Nanobody mutations against a bacterial acylphosphatase

The starting design is a 124-residue nanobody that sits against the helices and nearby loops of a bacterial acylphosphatase. All structures and all gains, losses or ties in binding described here come from calculation rather than measurement.

Target sequence: MITRFRLHIQGKVQGVFYRKSAQIHALSLNLKGWVRNLPDGSVEAEIEGDPEACQAMIQWCRQGPPMAQIRDVAVEEIPVCGDTQFIVRK

Starting nanobody: QVKLEESGGGLVQAGGSLRLSCAASERTATVRAMAWFRQAPGAEREFVAVIIWSDDSTYYADSVKGRFTISRDNAKVTVYLQMNNLKREDTAVYFCAVFVLRRGGGLLTPSEYWGQGTQVTVSS

Numbering is sequential along each chain, with no antibody scheme applied. The nanobody's framework residues F37, R45 and F47, with V50 and Y59 of CDR2, cover target F17, K20, I24 and L27. R32 in CDR1 hydrogen-bonds to the backbone of target S28. In CDR3, F99 and L101 lie along target S21, I24, H25 and L29, R103 forms a salt bridge with target E52, and L108 and P110 meet at target A56. Nanobody E112 hydrogen-bonds to target S21, H25 and W60, while framework W114 rests on target P66.

Every mutation is in the nanobody. Each variant is made from, and compared with, the template: the best design so far, initially the starting one.

1. What happens when CDR3 receives P110S and S111E? Prediction: The modelled interface improves, and this variant becomes the template. Proline rests against target A56 and W60, whereas serine hydrogen-bonds to target H25 and touches L29. Position 111 only grazes the target before and after, and the contacts of nanobody Y59 with target L27 and of E112 with target P66 lapse. The new hydroxyl is a plausible source of the gain, but neither mutation is tested alone.

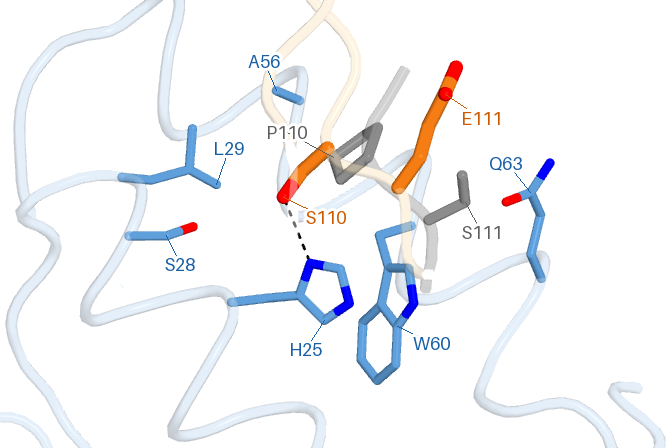
P110S and S111E near target H25, L29, A56 and W60, with old side chains gray, new ones orange and target residues blue. Each close-up shows one of several predicted models, with close polar atoms joined by dashes; the text goes by what most predictions agree on, which may be fewer bonds.

2. How does A33L in CDR1 fare with L108R in CDR3? Prediction: This is a far poorer predicted binder, with no reliable placement on the target. In the template, A33 just brushes target I24 and L108 lies against target E52 and A56. Both replacements are bulkier and one adds charge, so crowding or a chemical mismatch is possible, though there are no dependable new contacts to check.

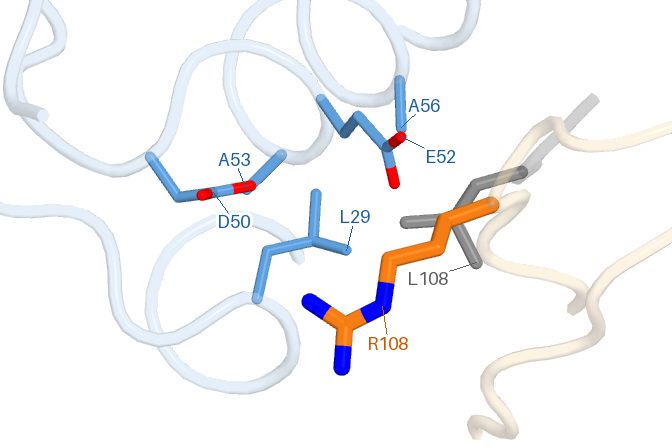
L108R with target L29, E52, A53 and A56.

3. What do the CDR3 mutations F99M and S110H do together? Prediction: Predicted binding is greatly reduced. Methionine keeps phenylalanine's contacts with target I24 and H25. Histidine gives up serine's hydrogen bond to target H25, leaning on H25 and L29 and bonding to target S28 instead. Nanobody E112 also loses its bond to target W60. The lost aromatic ring at 99, the added bulk at 110 or both may be responsible.

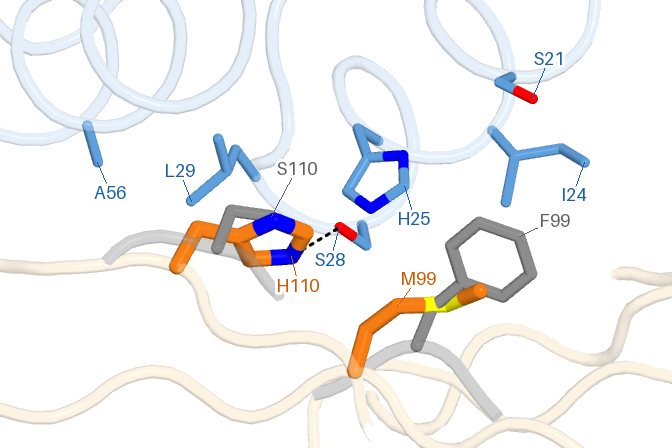
S110H and F99M beside target I24, H25, S28 and L29.

4. What is the effect of F99I with R103K, both in CDR3? Prediction: The pair is strongly disfavored by the calculation. Isoleucine still touches target I24 and H25, and lysine retains arginine's salt bridge to target E52, so the contacts do not explain the drop. Preserving hydrophobicity and charge appears insufficient, perhaps because side-chain shape also matters.

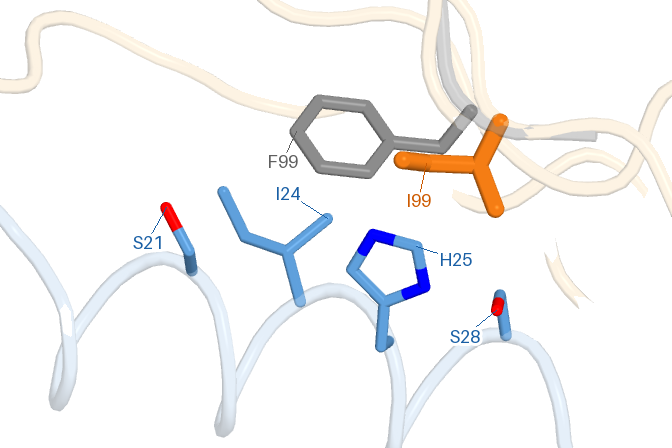
F99I alongside target S21, I24, H25 and S28.

5. How does the interface respond to R32Y in CDR1? Prediction: The modelled interface deteriorates sharply. Tyrosine stays against target S28 but lacks arginine's hydrogen bond to its backbone, and nanobody V50 loses contact with target I24. A rigid, neutral ring may be a poor substitute here for arginine's flexible reach and positive charge.

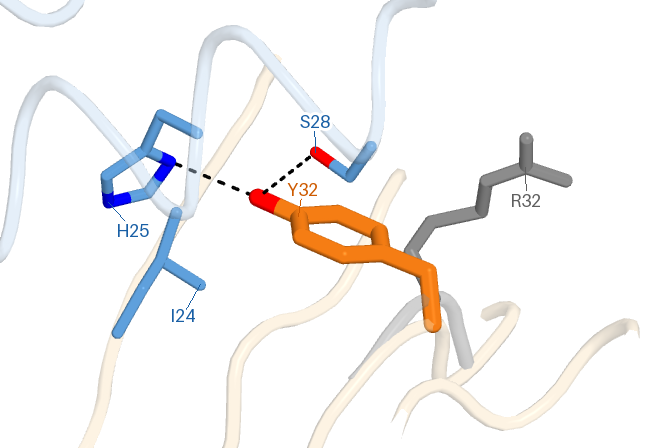
R32Y near target I24, H25 and S28.

6. What does A33L do by itself? Prediction: The predicted effect is negative. Where alanine hardly reaches target I24, leucine contacts target I24, L27 and S28. However, nanobody R45 loses target F17, V50 loses target I24, and E112 loses its hydrogen bond to target W60. The larger side chain may gain its local contacts by nudging the rest of the nanobody out of position.

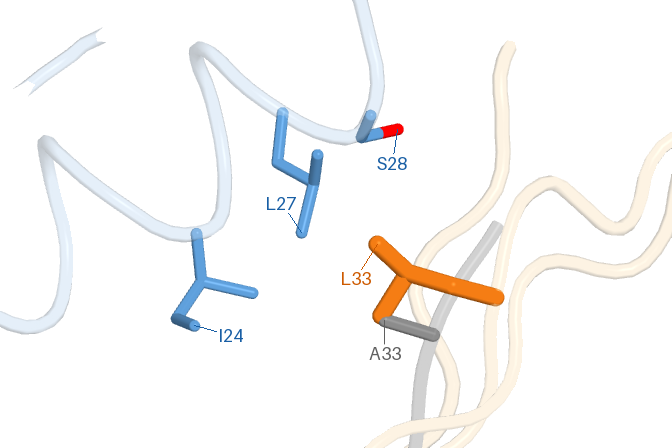
A33L facing target I24, L27 and S28.

7. What follows from V50F in CDR2? Prediction: This is a better predicted binder, and it takes over as the template. Valine touches only target I24, while phenylalanine spans target K20, I24 and L27. The ring probably covers more of the nonpolar surface along this helix. Nanobody R32 loses its hydrogen bond to the target S28 backbone, so that bond alone is unlikely to explain the cost of R32Y.

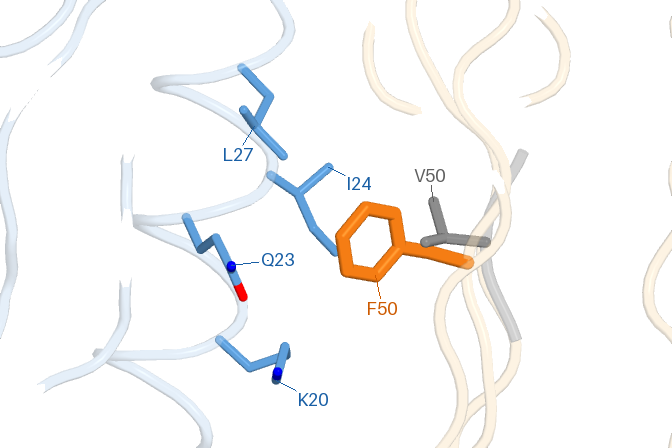
V50F with target K20, Q23, I24 and L27.

8. How does L108K in CDR3 compare with the template? Prediction: Predicted binding is reduced. Leucine nestles against target L29, E52 and A56, and lysine exchanges this packing for a salt bridge to target E52. Nanobody R103 loses its own bridge to that glutamate, and S110 loses contact with target L29, although R32 regains its backbone bond. Lysine seems to displace an existing charge pair while giving up hydrophobic contact.

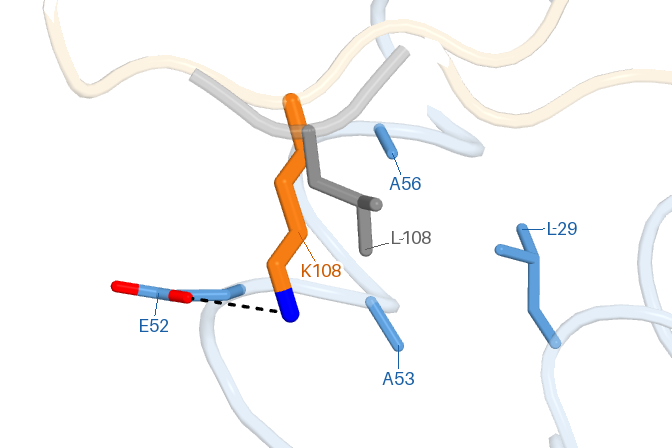
L108K among target L29, E52, A53 and A56.

9. What comes of combining R32Q in CDR1 with S110R in CDR3? Prediction: The calculation heavily disfavors this variant and finds no convincing binding arrangement. Glutamine removes the charge beside target S28, and arginine puts a long cation where serine bonds to target H25 and touches L29. Either could be disruptive, and their shares cannot be separated.

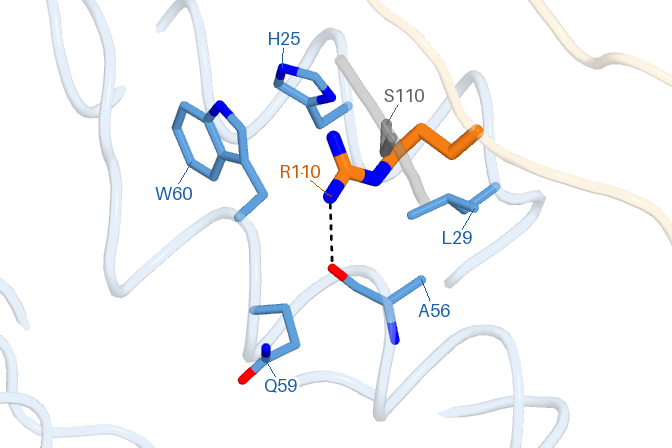
S110R near target H25, L29, A56 and W60.

10. What does F99K do in CDR3? Prediction: The predicted effect is strongly negative. Lysine keeps the contacts with target I24 and H25, reaches target S28 and adds a hydrogen bond to H25. Meanwhile, nanobody E112 loses its bond to target H25 and its contact with P65, and L108 leaves target A56. Placing a charge where an aromatic ring sat probably costs more than the new bond returns.

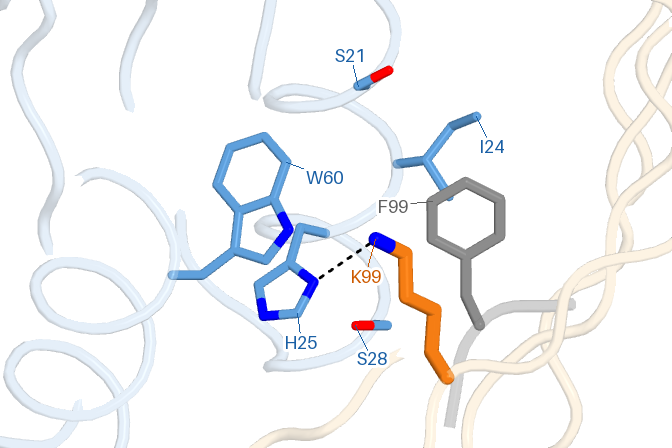
F99K beside target I24, H25, S28 and W60.

11. How do T28G in CDR1 and I52L in CDR2 perform? Prediction: Predicted binding is improved, and both mutations enter the template. Nanobody position 28 has no persistent target contact as either threonine or glycine, and leucine touches target L27 just as isoleucine does. Nanobody R32 recovers its hydrogen bond to the target S28 backbone. A freer CDR1 or a better-fitting leucine might help, but the contacts do not single out either.

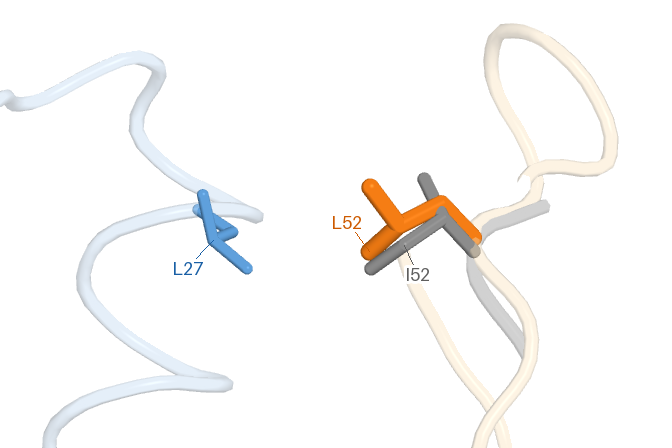
I52L next to target L27.

12. What results from R32H in CDR1 plus F50N in CDR2? Prediction: The modelled interface deteriorates badly. Histidine still touches target S28 but lacks arginine's backbone bond. Asparagine keeps only target I24 from phenylalanine's span of K20, I24 and L27. A small polar group probably suits this nonpolar patch poorly, though the histidine may contribute to the loss as well.

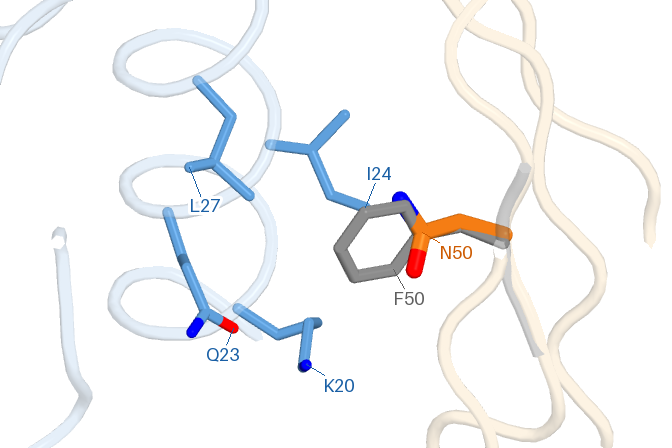
F50N with target K20, Q23, I24 and L27.

13. How does F99Y in CDR3 behave? Prediction: Predicted binding is essentially unchanged, and the template keeps phenylalanine. Tyrosine lies against the same target residues, I24 and H25, with no new bond from its hydroxyl. Set beside the methionine, isoleucine and lysine variants, this suggests that the flat aromatic ring is what suits the site.

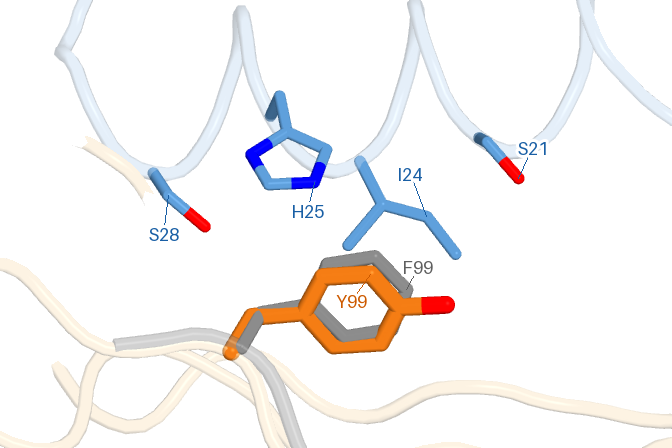
F99Y alongside target S21, I24, H25 and S28.

14. What happens when R32H in CDR1 is paired with S110L in CDR3? Prediction: The result is a much poorer predicted binder whose position on the target is uncertain. In the template, R32 bonds to the target S28 backbone and S110 to target H25. Histidine has a shorter reach than arginine, and leucine's side chain cannot hydrogen-bond, so both sites may suffer.

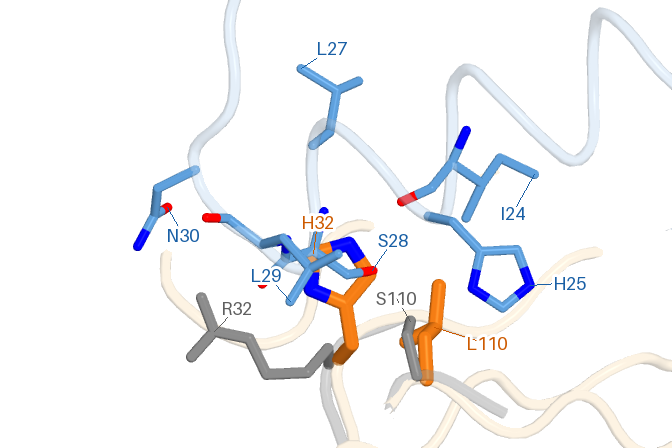
S110L and R32H laid onto the earlier design's pose, near target H25, S28 and L29.

15. What is the outcome of S110D with E112R in CDR3? Prediction: Predicted binding falls steeply, and no trustworthy complex emerges. The template's S110 and E112 both hydrogen-bond to target H25, and E112 also bonds to target W60 and touches P65. Arginine cannot accept hydrogen bonds as glutamate does, while aspartate brings a charge next to target L29. Either change could upset this polar network.

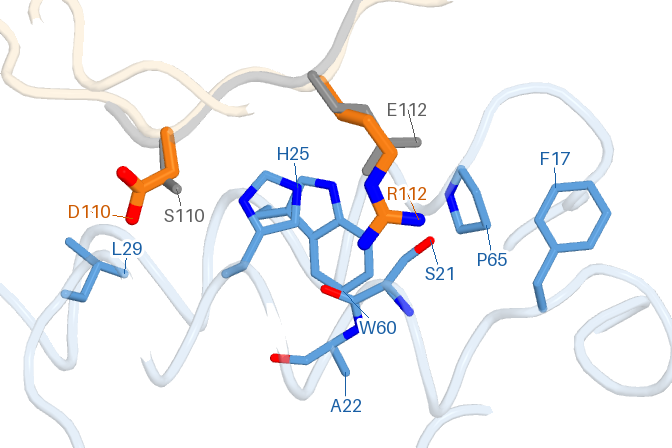
S110D and E112R laid onto the earlier design's pose, near target H25, L29, W60 and P65.

16. How does the design fare with F50D in CDR2 and F99M in CDR3? Prediction: The effect is large and negative in the calculation, which does not settle on a dependable pose. In the template, both phenylalanines touch target I24, with F50 extending to K20 and L27 and F99 to H25. Removing both rings and introducing a carboxylate probably leaves this hydrophobic surface poorly matched.

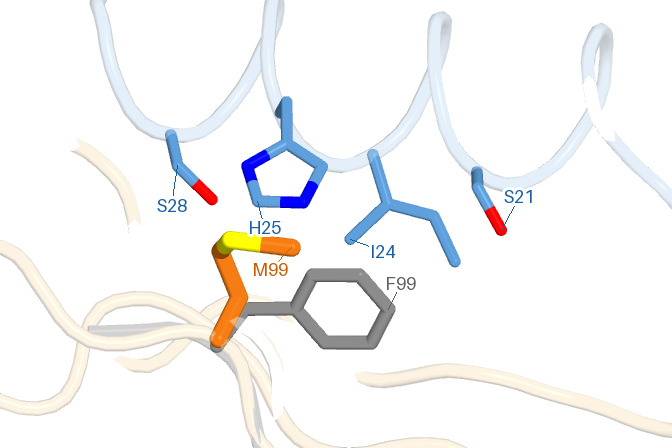
F99M laid onto the earlier design's pose, beside target S21, I24, H25 and S28.

17. What do F50M in CDR2 and S110R in CDR3 do together? Prediction: The variant is strongly disfavored by the calculation, with no credible docking. Methionine is hydrophobic but lacks the ring that spans target K20, I24 and L27. Arginine is far larger than the serine that sits by target H25 and L29. Either mismatch might account for the result.

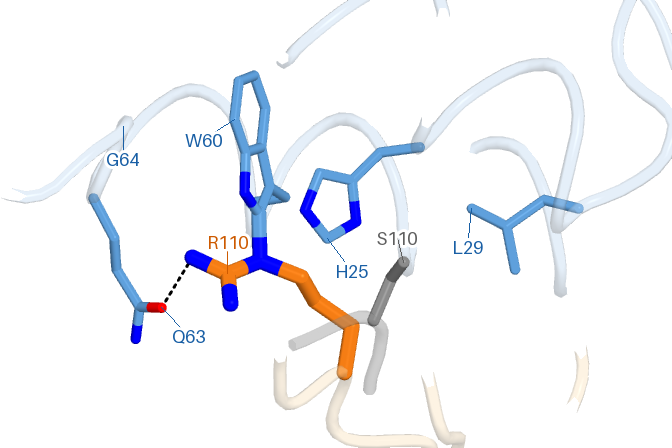
S110R near target H25, L29, W60 and Q63.

The best design overall is variant 11, a far better predicted binder than the start, with a confidently modelled interface. It carries T28G, V50F, I52L, P110S and S111E.

Final nanobody: QVKLEESGGGLVQAGGSLRLSCAASERGATVRAMAWFRQAPGAEREFVAFILWSDDSTYYADSVKGRFTISRDNAKVTVYLQMNNLKREDTAVYFCAVFVLRRGGGLLTSEEYWGQGTQVTVSS

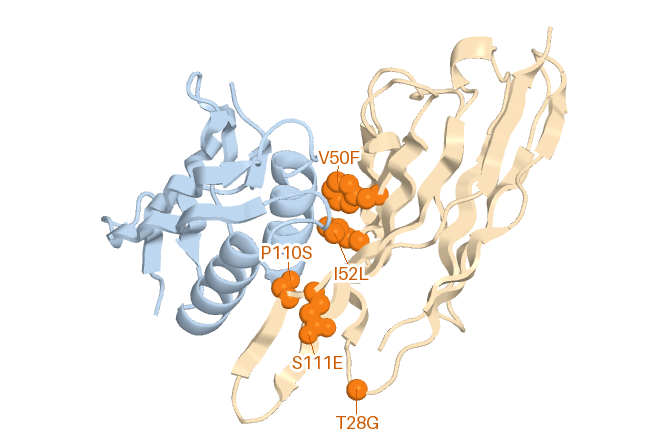
The whole final complex, with the target pale blue, the nanobody pale orange and the side chains that differ from the start as orange spheres.

For this target, the predictions favor aromatic cover on the helix around I24: phenylalanine at nanobody position 50, reaching target K20 and L27, and phenylalanine or tyrosine at 99, reaching target H25. Nanobody leucines at 52, 101 and 108 extend the cover to target L27, L29 and A56. Framework F37, R45, F47 and W114 meet target F17, K20 and P66, although none is varied.

The favored polar partners on the nanobody are arginine at 32 beside target S28, arginine at 103 for target E52, a small serine at 110 for target H25, and glutamate at 112 for target H25 and W60. Among these, only position 32 is changed in isolation, so the other preferences are less certain.

The calculations argue against enlarging nanobody A33 to leucine, replacing R32 with tyrosine, and putting lysine at 99 or 108. More tentatively, since the evidence comes from paired mutations, they disfavor bulky or charged residues at 110, small polar ones at 50, non-aromatic hydrophobes at 99 and charge reversal at 112. An added contact tends not to help predicted binding when it displaces those already holding the interface together.